Minibinder variants against a gammaproteobacterial sulfurtransferase

The target is a sulfurtransferase from Gammaproteobacteria.

Target sequence: MPGSDVTPDLDDEGFLRSTKDWDQAVAKYLSDQASIVLTEAHWEIIYLVREYQNQHGVFPPNRVLIKLIGEKLGREKASSIFLMRLFTGTPRRYLAMIAGLPKPTNCD

Starting binder sequence: QQWPRDEIEEAIGFLGNGLDEVRDAIETGSASKALLRSYALFLRALIRYALAIVARSKDPRRDEFLRQLRRLRRRAERYLRIAARMPN

Predicted complex (target, then binder):
């Protein structure tokens, strides 16, 4: 579904069924369902994890995600508190969902 | 929305890491009173929310999760008291 006018095709857990259908309008739709207003900080991290998934075939574990954020976005953003402020109490779940990626199965 | 039950252990881990970050900032003097208060209040709110979710859970580890979350809540409350005594 293109743009914000049509509901994305989601599975029973709220994840996008086909990652090929993802765009920024889909991301905004999904973030609205979680009461998250996307800012530049959100977008930076969303694109980081989409790149990582594309390269590695898996969502980054928590420690890898924190390290990646520090390396690419700055050490002040490389913290669990920063992630929870952006994506609430289950940051990897909501980040993967909003980024249009499969539900993460890895642990820290 | 609500946290799925299968994510409870991960949420506890993230909350613990967040509290460790507050502790480290207190010990190193690297954050203002206002910032530490803001972080500790935020974590306490998330812990309270997690407690409500876990209280209704049928997970066989429910009581263990409640104990862990109560311990995290006590840490958050301790850090709030520490922040309250800090100079502005």
């Amino acid at each position: 579904m293109p743009g914000s006018d049509v509901t994305p095709d989601l599975d029973d857990e709220g994840f996008l069924r086909s990652t090929k259908d993802w765009d920024q309008a889909v991301a905004k739709y999904l973030s609205d369902q979680a009461s998250i207003v996307l800012t530049e900080a959100h977008w930076e991290i969303i694109y980081l994890v989409r790149e990582y998934q594309n390269q590695h075939g898996v969502f980054p574990p928590n420690r890898v995600l924190i390290k990646l954020i520090g390396e690419k976005l700055g050490r002040e953003k490389a913290s669990s508190i920063f992630l929870m402020r952006l994506f609430t109490g289950t940051p990897r779940r909501y980040l993967a969902m909003i980024a249009g990626l499969p539900k993460p199965t890895n642990c820290d | 929305q609500q946290w799925p039950r299968d994510e409870i252990e991960e949420a506890i881990g993230f909350l613990g890491n967040g509290l460790d970050e507050v502790r480290d900032a207190i010990e190193t003097g690297s954050a203002s009173k206002a910032l530490l208060r803001s972080y500790a209040l935020f974590l306490r709110a998330l812990i309270r929310y997690a407690l409500a979710i876990v209280a209704r859970s049928k997970d066989p580890r429910r009581d263990e999760f409640l104990r862990q979350l109560r311990r995290l809540r006590r840490r958050a409350e301790r850090y709030l008291r520490i922040a309250a005594r800090m100079p502005n």

Every structure and binding outcome here is a computed prediction, and none has been measured.

The first mutant is F14->I + F42->V. In the starting binder, F14 on helix 1 lies against target N62, S80, M84, P91 and R92, while F42 on helix 2 rests on target M84 and R85. With both mutations, predicted binding weakens sharply, and the binder has no reliable placement on the target. Two smaller, branched side chains probably cannot cover the surface around target M84, though their separate effects are unknown.

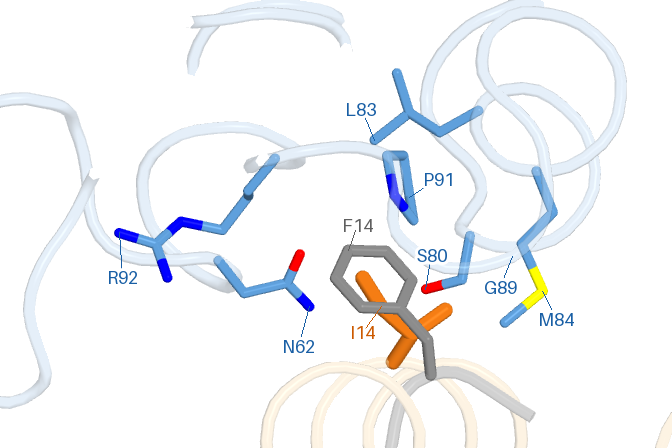
F14->I near target N62, S80, L83, M84, P91 and R92, with the old side chain in gray, the new one in orange and target residues in blue. In every panel, a dashed line is a polar contact in that particular model; some don't hold up in repeat predictions, and the text doesn't count them.

F14->Q changes only the helix 1 ring that lies among target M84, P91 and R92. The substitution greatly reduces predicted affinity for the target, and no dependable bound structure emerges. Glutamine is flexible and polar, so it is likely a poor replacement for a flat, nonpolar face.

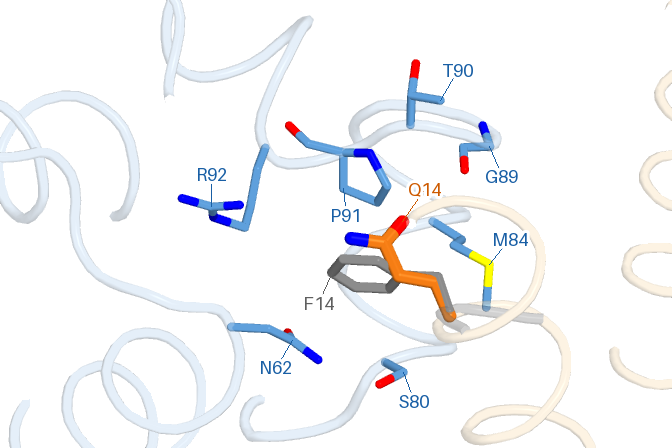
F14->Q laid onto the earlier design's pose, near target N62, S80, M84, P91 and R92.

F14->I + L43->F alters the same ring together with binder L43, which touches target I81 and M84 from helix 2. This form is predicted to perform far worse than the running best, and its position on the target is uncertain. A ring added on helix 2 apparently does not make up for the one removed from helix 1, and it may bring crowding of its own.

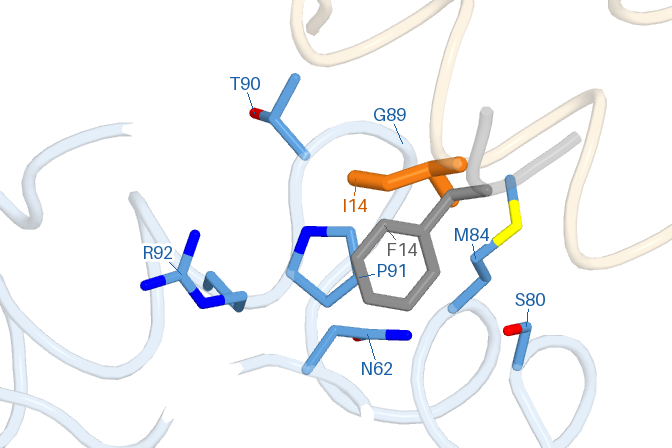
F14->I with target N62, S80, M84, G89, T90, P91 and R92.

L43->Y acts alone on the leucine that meets target I81 and M84. With this mutation, modelled binding falls steeply, and the complex cannot be placed with confidence. The space beside those two nonpolar residues may be too tight for a rigid ring with a hydroxyl at its tip.

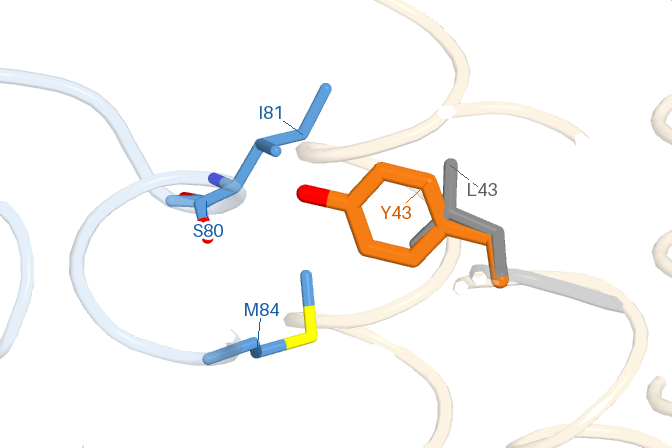
L43->Y superimposed on the earlier design's pose, beside target S80, I81 and M84.

F14->S puts a small polar residue where the binder's ring reaches target N62, S80, M84, P91 and R92. The substitution strongly lowers computed affinity and leaves no trustworthy pose. Together with the glutamine result, this suggests that the position needs nonpolar bulk.

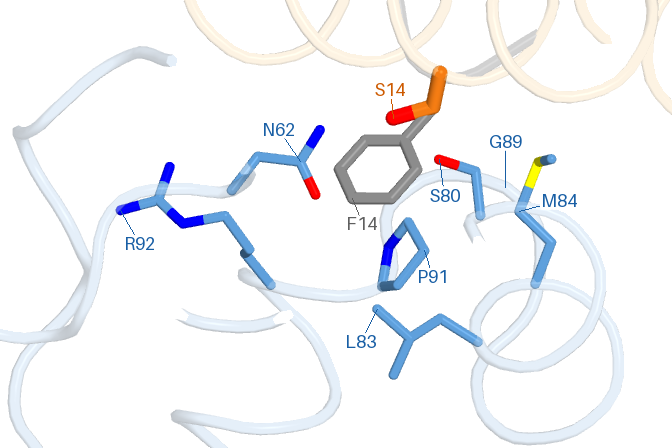
F14->S laid onto the earlier design's pose, among target N62, S80, L83, M84, P91 and R92.

G18->Q adds a side chain on binder helix 1, where glycine only grazes target S80, I81 and M84. Against the target, this form is expected to do much worse than the running best. No convincing complex is predicted. Glutamine usually suits a helix better than glycine does, but here the lack of a side chain probably lets the helix approach the target closely.

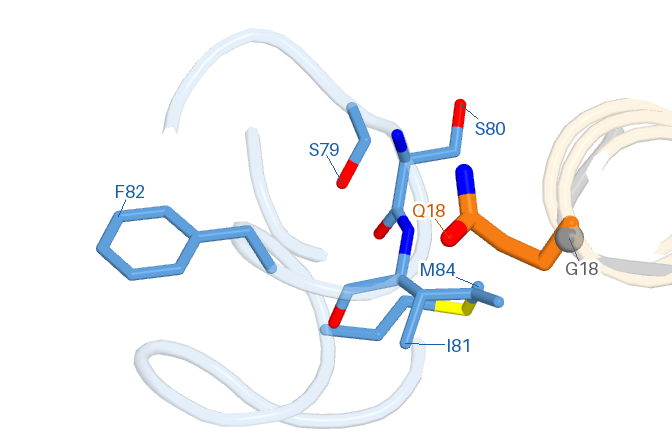
G18->Q superimposed on the earlier design's pose, near target S79, S80, I81, F82 and M84.

D6->N removes the charge from a helix 1 aspartate that forms a salt bridge with target K103. With this mutation, predicted binding holds about steady. The asparagine loses the bridge and just brushes target P104, which suggests that the ion pair adds little, as is common near solvent. The starting design remains the running best.

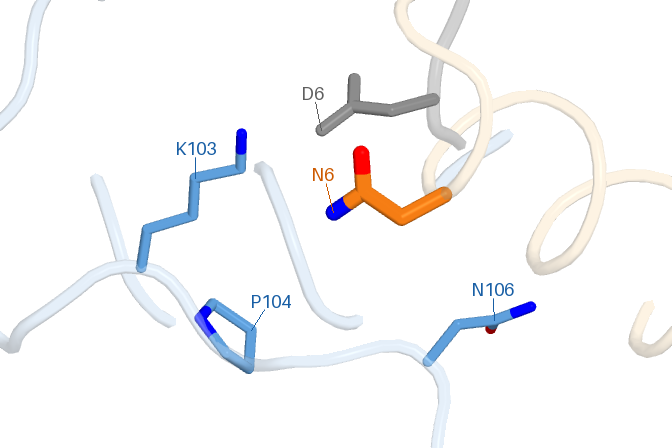
D6->N with target K103, P104 and N106.

Y39->N replaces a helix 2 tyrosine that leans on target I81 and R85. The substitution greatly enhances predicted affinity for the target. Binder N39 still touches I81 and now accepts a hydrogen bond from R85, so a compact amide may suit the arginine better than a bulky ring does. This mutant becomes the running best, and N39 is carried forward.

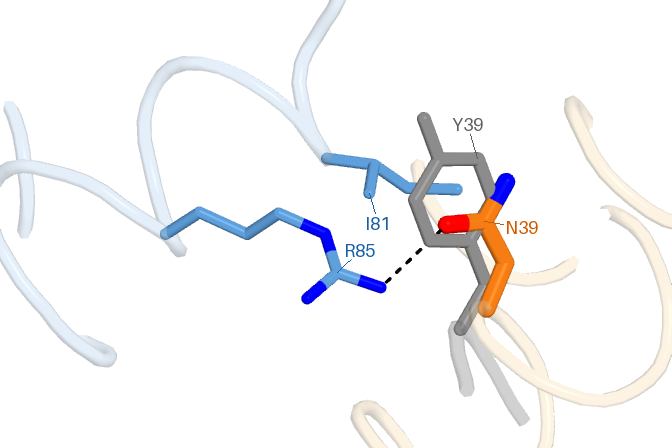
Y39->N beside target I81 and R85.

G18->E + E21->D changes two helix 1 residues. Binder G18 lies lightly against target S80, I81 and M84. Binder E21 contacts target S79, S80 and I81, with hydrogen bonds to the backbone of S80 and I81 and to the S80 side chain. The double mutant is predicted to fare far worse than the running best, with no well-defined pose. Aspartate may be too short to reach those partners, but a side chain at position 18 could explain the loss by itself.

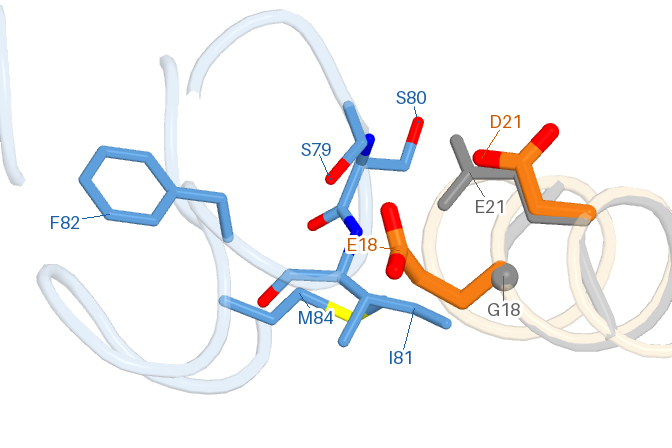
G18->E + E21->D laid onto the earlier design's pose, near target S79, S80, I81, F82 and M84.

N17->H + N39->E alters binder N17, which skims target N62 and S80, and binder N39, which touches target I81 and hydrogen bonds to R85. With the pair, modelled binding weakens. H17 makes the same faint contacts as before. E39 stays against I81 but loses the bond to R85 and, despite the opposite charges, forms no salt bridge. Binder L15 also comes away from target M84. The lost hydrogen bond is a plausible cause, although neither mutation is tested alone.

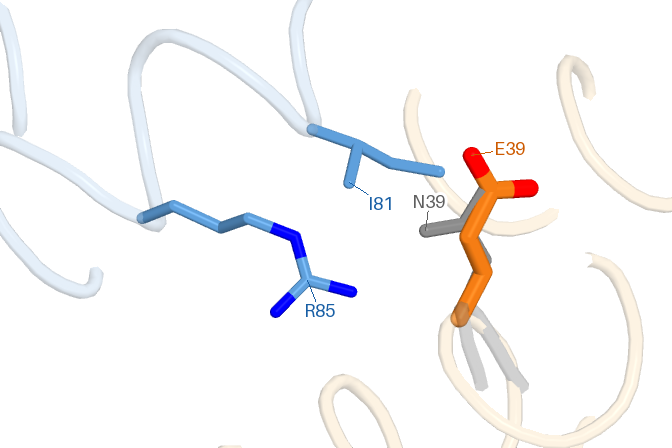
N39->E beside target I81 and R85.

A11->Y + G18->L enlarges two small helix 1 residues with only marginal contacts, A11 with target G89 and T90, and G18 with target S80, I81 and M84. The substitutions sharply reduce computed affinity. L18 settles against S80 and I81 and Y11 grazes M84, but the binder shifts. Binder E7 loses its packing and salt bridge with target R93, and binder E10 leaves target T90. The added bulk seems to lever helix 1 out of position, costing more than the new contacts return.

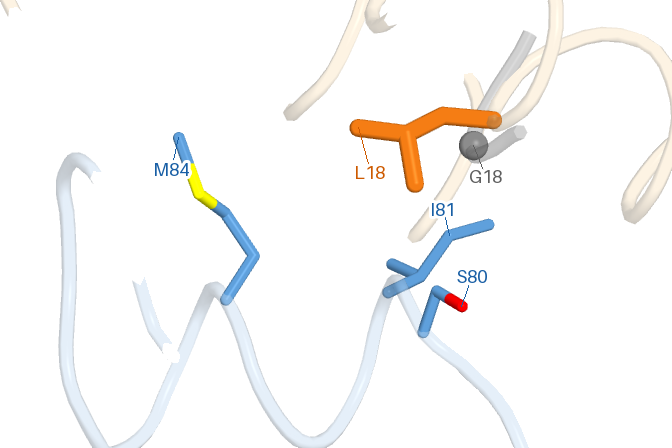
G18->L with target S80, I81 and M84.

G18->L + L46->R pairs the same change at the binder's glycine with one at L46, a helix 2 residue resting on target M84. This form is predicted to perform far below the running best, and its bound arrangement is unresolved. Crowding at position 18 and a charge beside the methionine could each contribute.

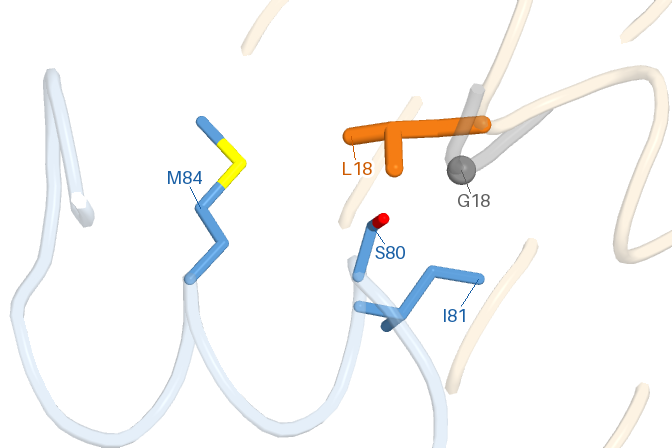
G18->L near target S80, I81 and M84.

F42->Q removes the helix 2 ring that covers target I81, M84 and R85 in the running best. With this mutation, predicted binding drops steeply. Q42 hardly reaches M84 and R85, and binder S38 loses its hydrogen bond to R85. Binder E10 loses both its contact with target T90 and its bond to the target R92 backbone, while binder L46 picks up target T88. Losses on both helices suggest that the ring helps seat the whole binder.

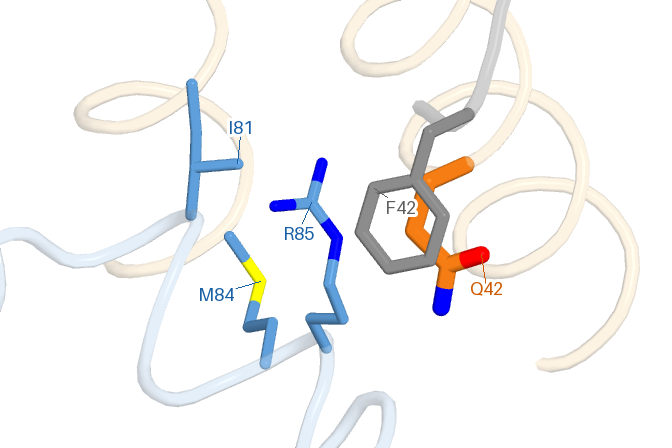
F42->Q with target I81, M84 and R85.

L43->S shortens the binder leucine that sits against target I81 and M84. The substitution reduces expected affinity for the target. Serine keeps only a trace of contact with I81, and binder E21 no longer packs against that residue. Since tyrosine is also disfavored here, the site appears to suit a medium-sized nonpolar side chain.

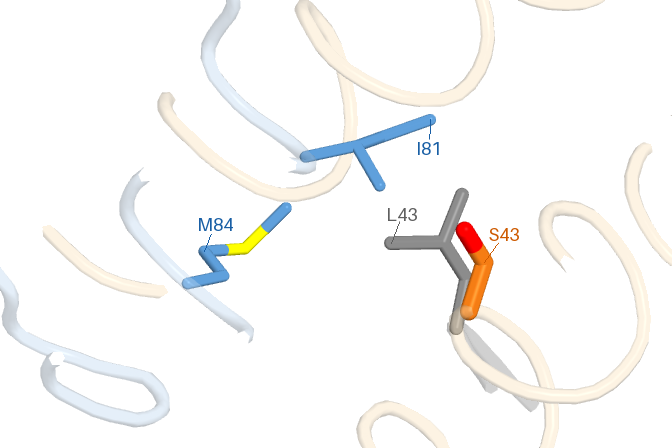
L43->S beside target I81 and M84.

L46->D places an acid where the binder's leucine meets target M84. Against the target, this form is modelled as much worse than the running best. D46 makes no lasting contact, and binder L43 also loses M84. A short, charged side chain probably prefers water to methionine, loosening the nonpolar cluster.

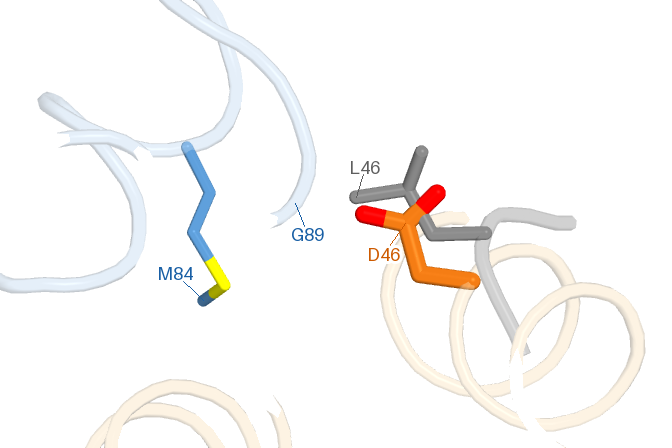
L46->D near target M84 and G89.

L46->I exchanges that same leucine on target M84 for its isomer. With isoleucine, predicted binding is essentially unchanged. I46 keeps the contact with M84, although binder L15 loses its own. Nonpolar character seems to matter more than exact shape here, and the running best keeps L46.

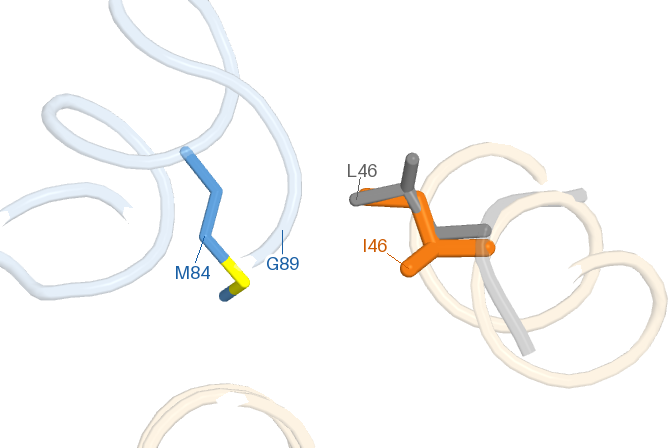
L46->I near target M84 and G89.

E7->Q + A52->R changes binder E7, which lies against target T90 and R93 and forms a salt bridge with R93, and binder A52 on helix 2, which has no persistent target contact. The substitutions enhance predicted affinity. Q7 keeps the packing and trades the salt bridge for hydrogen bonds to target T90, R93 and Y94, while R52 still makes no stable contact. Binder W3 gains contact with target T90, and binder L46 with target G89. An amide can both donate and accept hydrogen bonds, which may suit this polar patch, but an indirect effect of R52 cannot be excluded. Both mutations are kept.

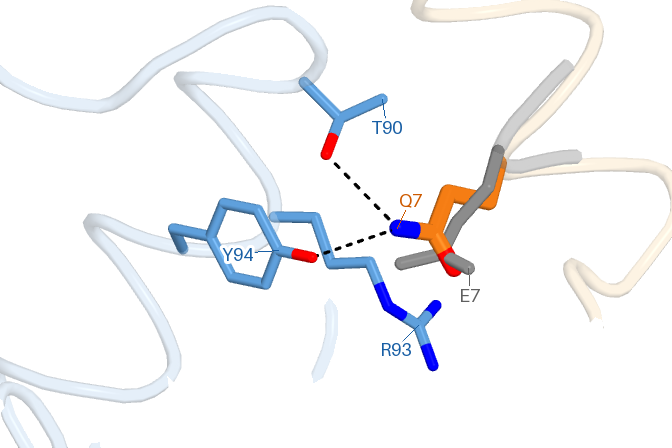
E7->Q beside target T90, R93 and Y94.

The best design overall is E7->Q + Y39->N + A52->R. It is predicted to bind far better than the starting design, and its interface is modelled with confidence.

Final binder sequence: QQWPRDQIEEAIGFLGNGLDEVRDAIETGSASKALLRSNALFLRALIRYALRIVARSKDPRRDEFLRQLRRLRRRAERYLRIAARMPN

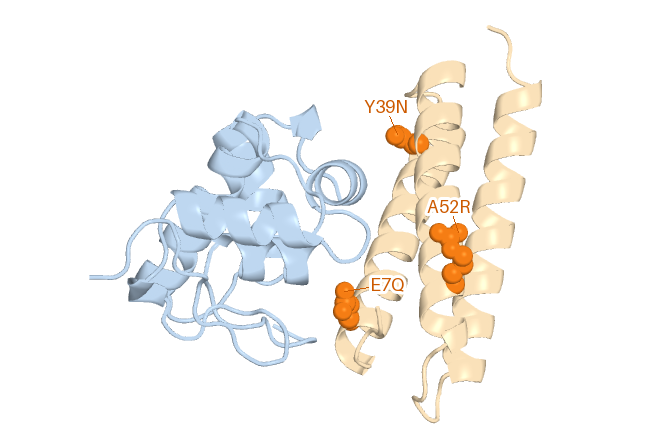
The whole final complex, with the target in pale blue, the binder in pale orange and the side chains that differ from the start as orange spheres.

For this target, the predictions favor a nonpolar cluster around target I81 and M84. The binder supplies it with phenylalanines at 14 and 42, leucine at 43, and leucine or isoleucine at 46, while glycine at 18 appears to leave room for a close approach. Around the cluster, the favored design uses hydrogen bonds: binder N39 and S38 to target R85, binder E21 to target S80 and I81, and binder E10 to the backbone of target R92 and R93. Binder Q7 adds bonds to target T90, R93 and Y94, though its benefit is seen only alongside binder R52. Of these polar residues, N39 has the clearest support, and the salt bridges from binder positions 6 and 7 each look dispensable.

The predictions argue against smaller or polar replacements for either phenylalanine, a bulky side chain at 18, tyrosine at 39 or 43, serine at 43, and a charge at 46.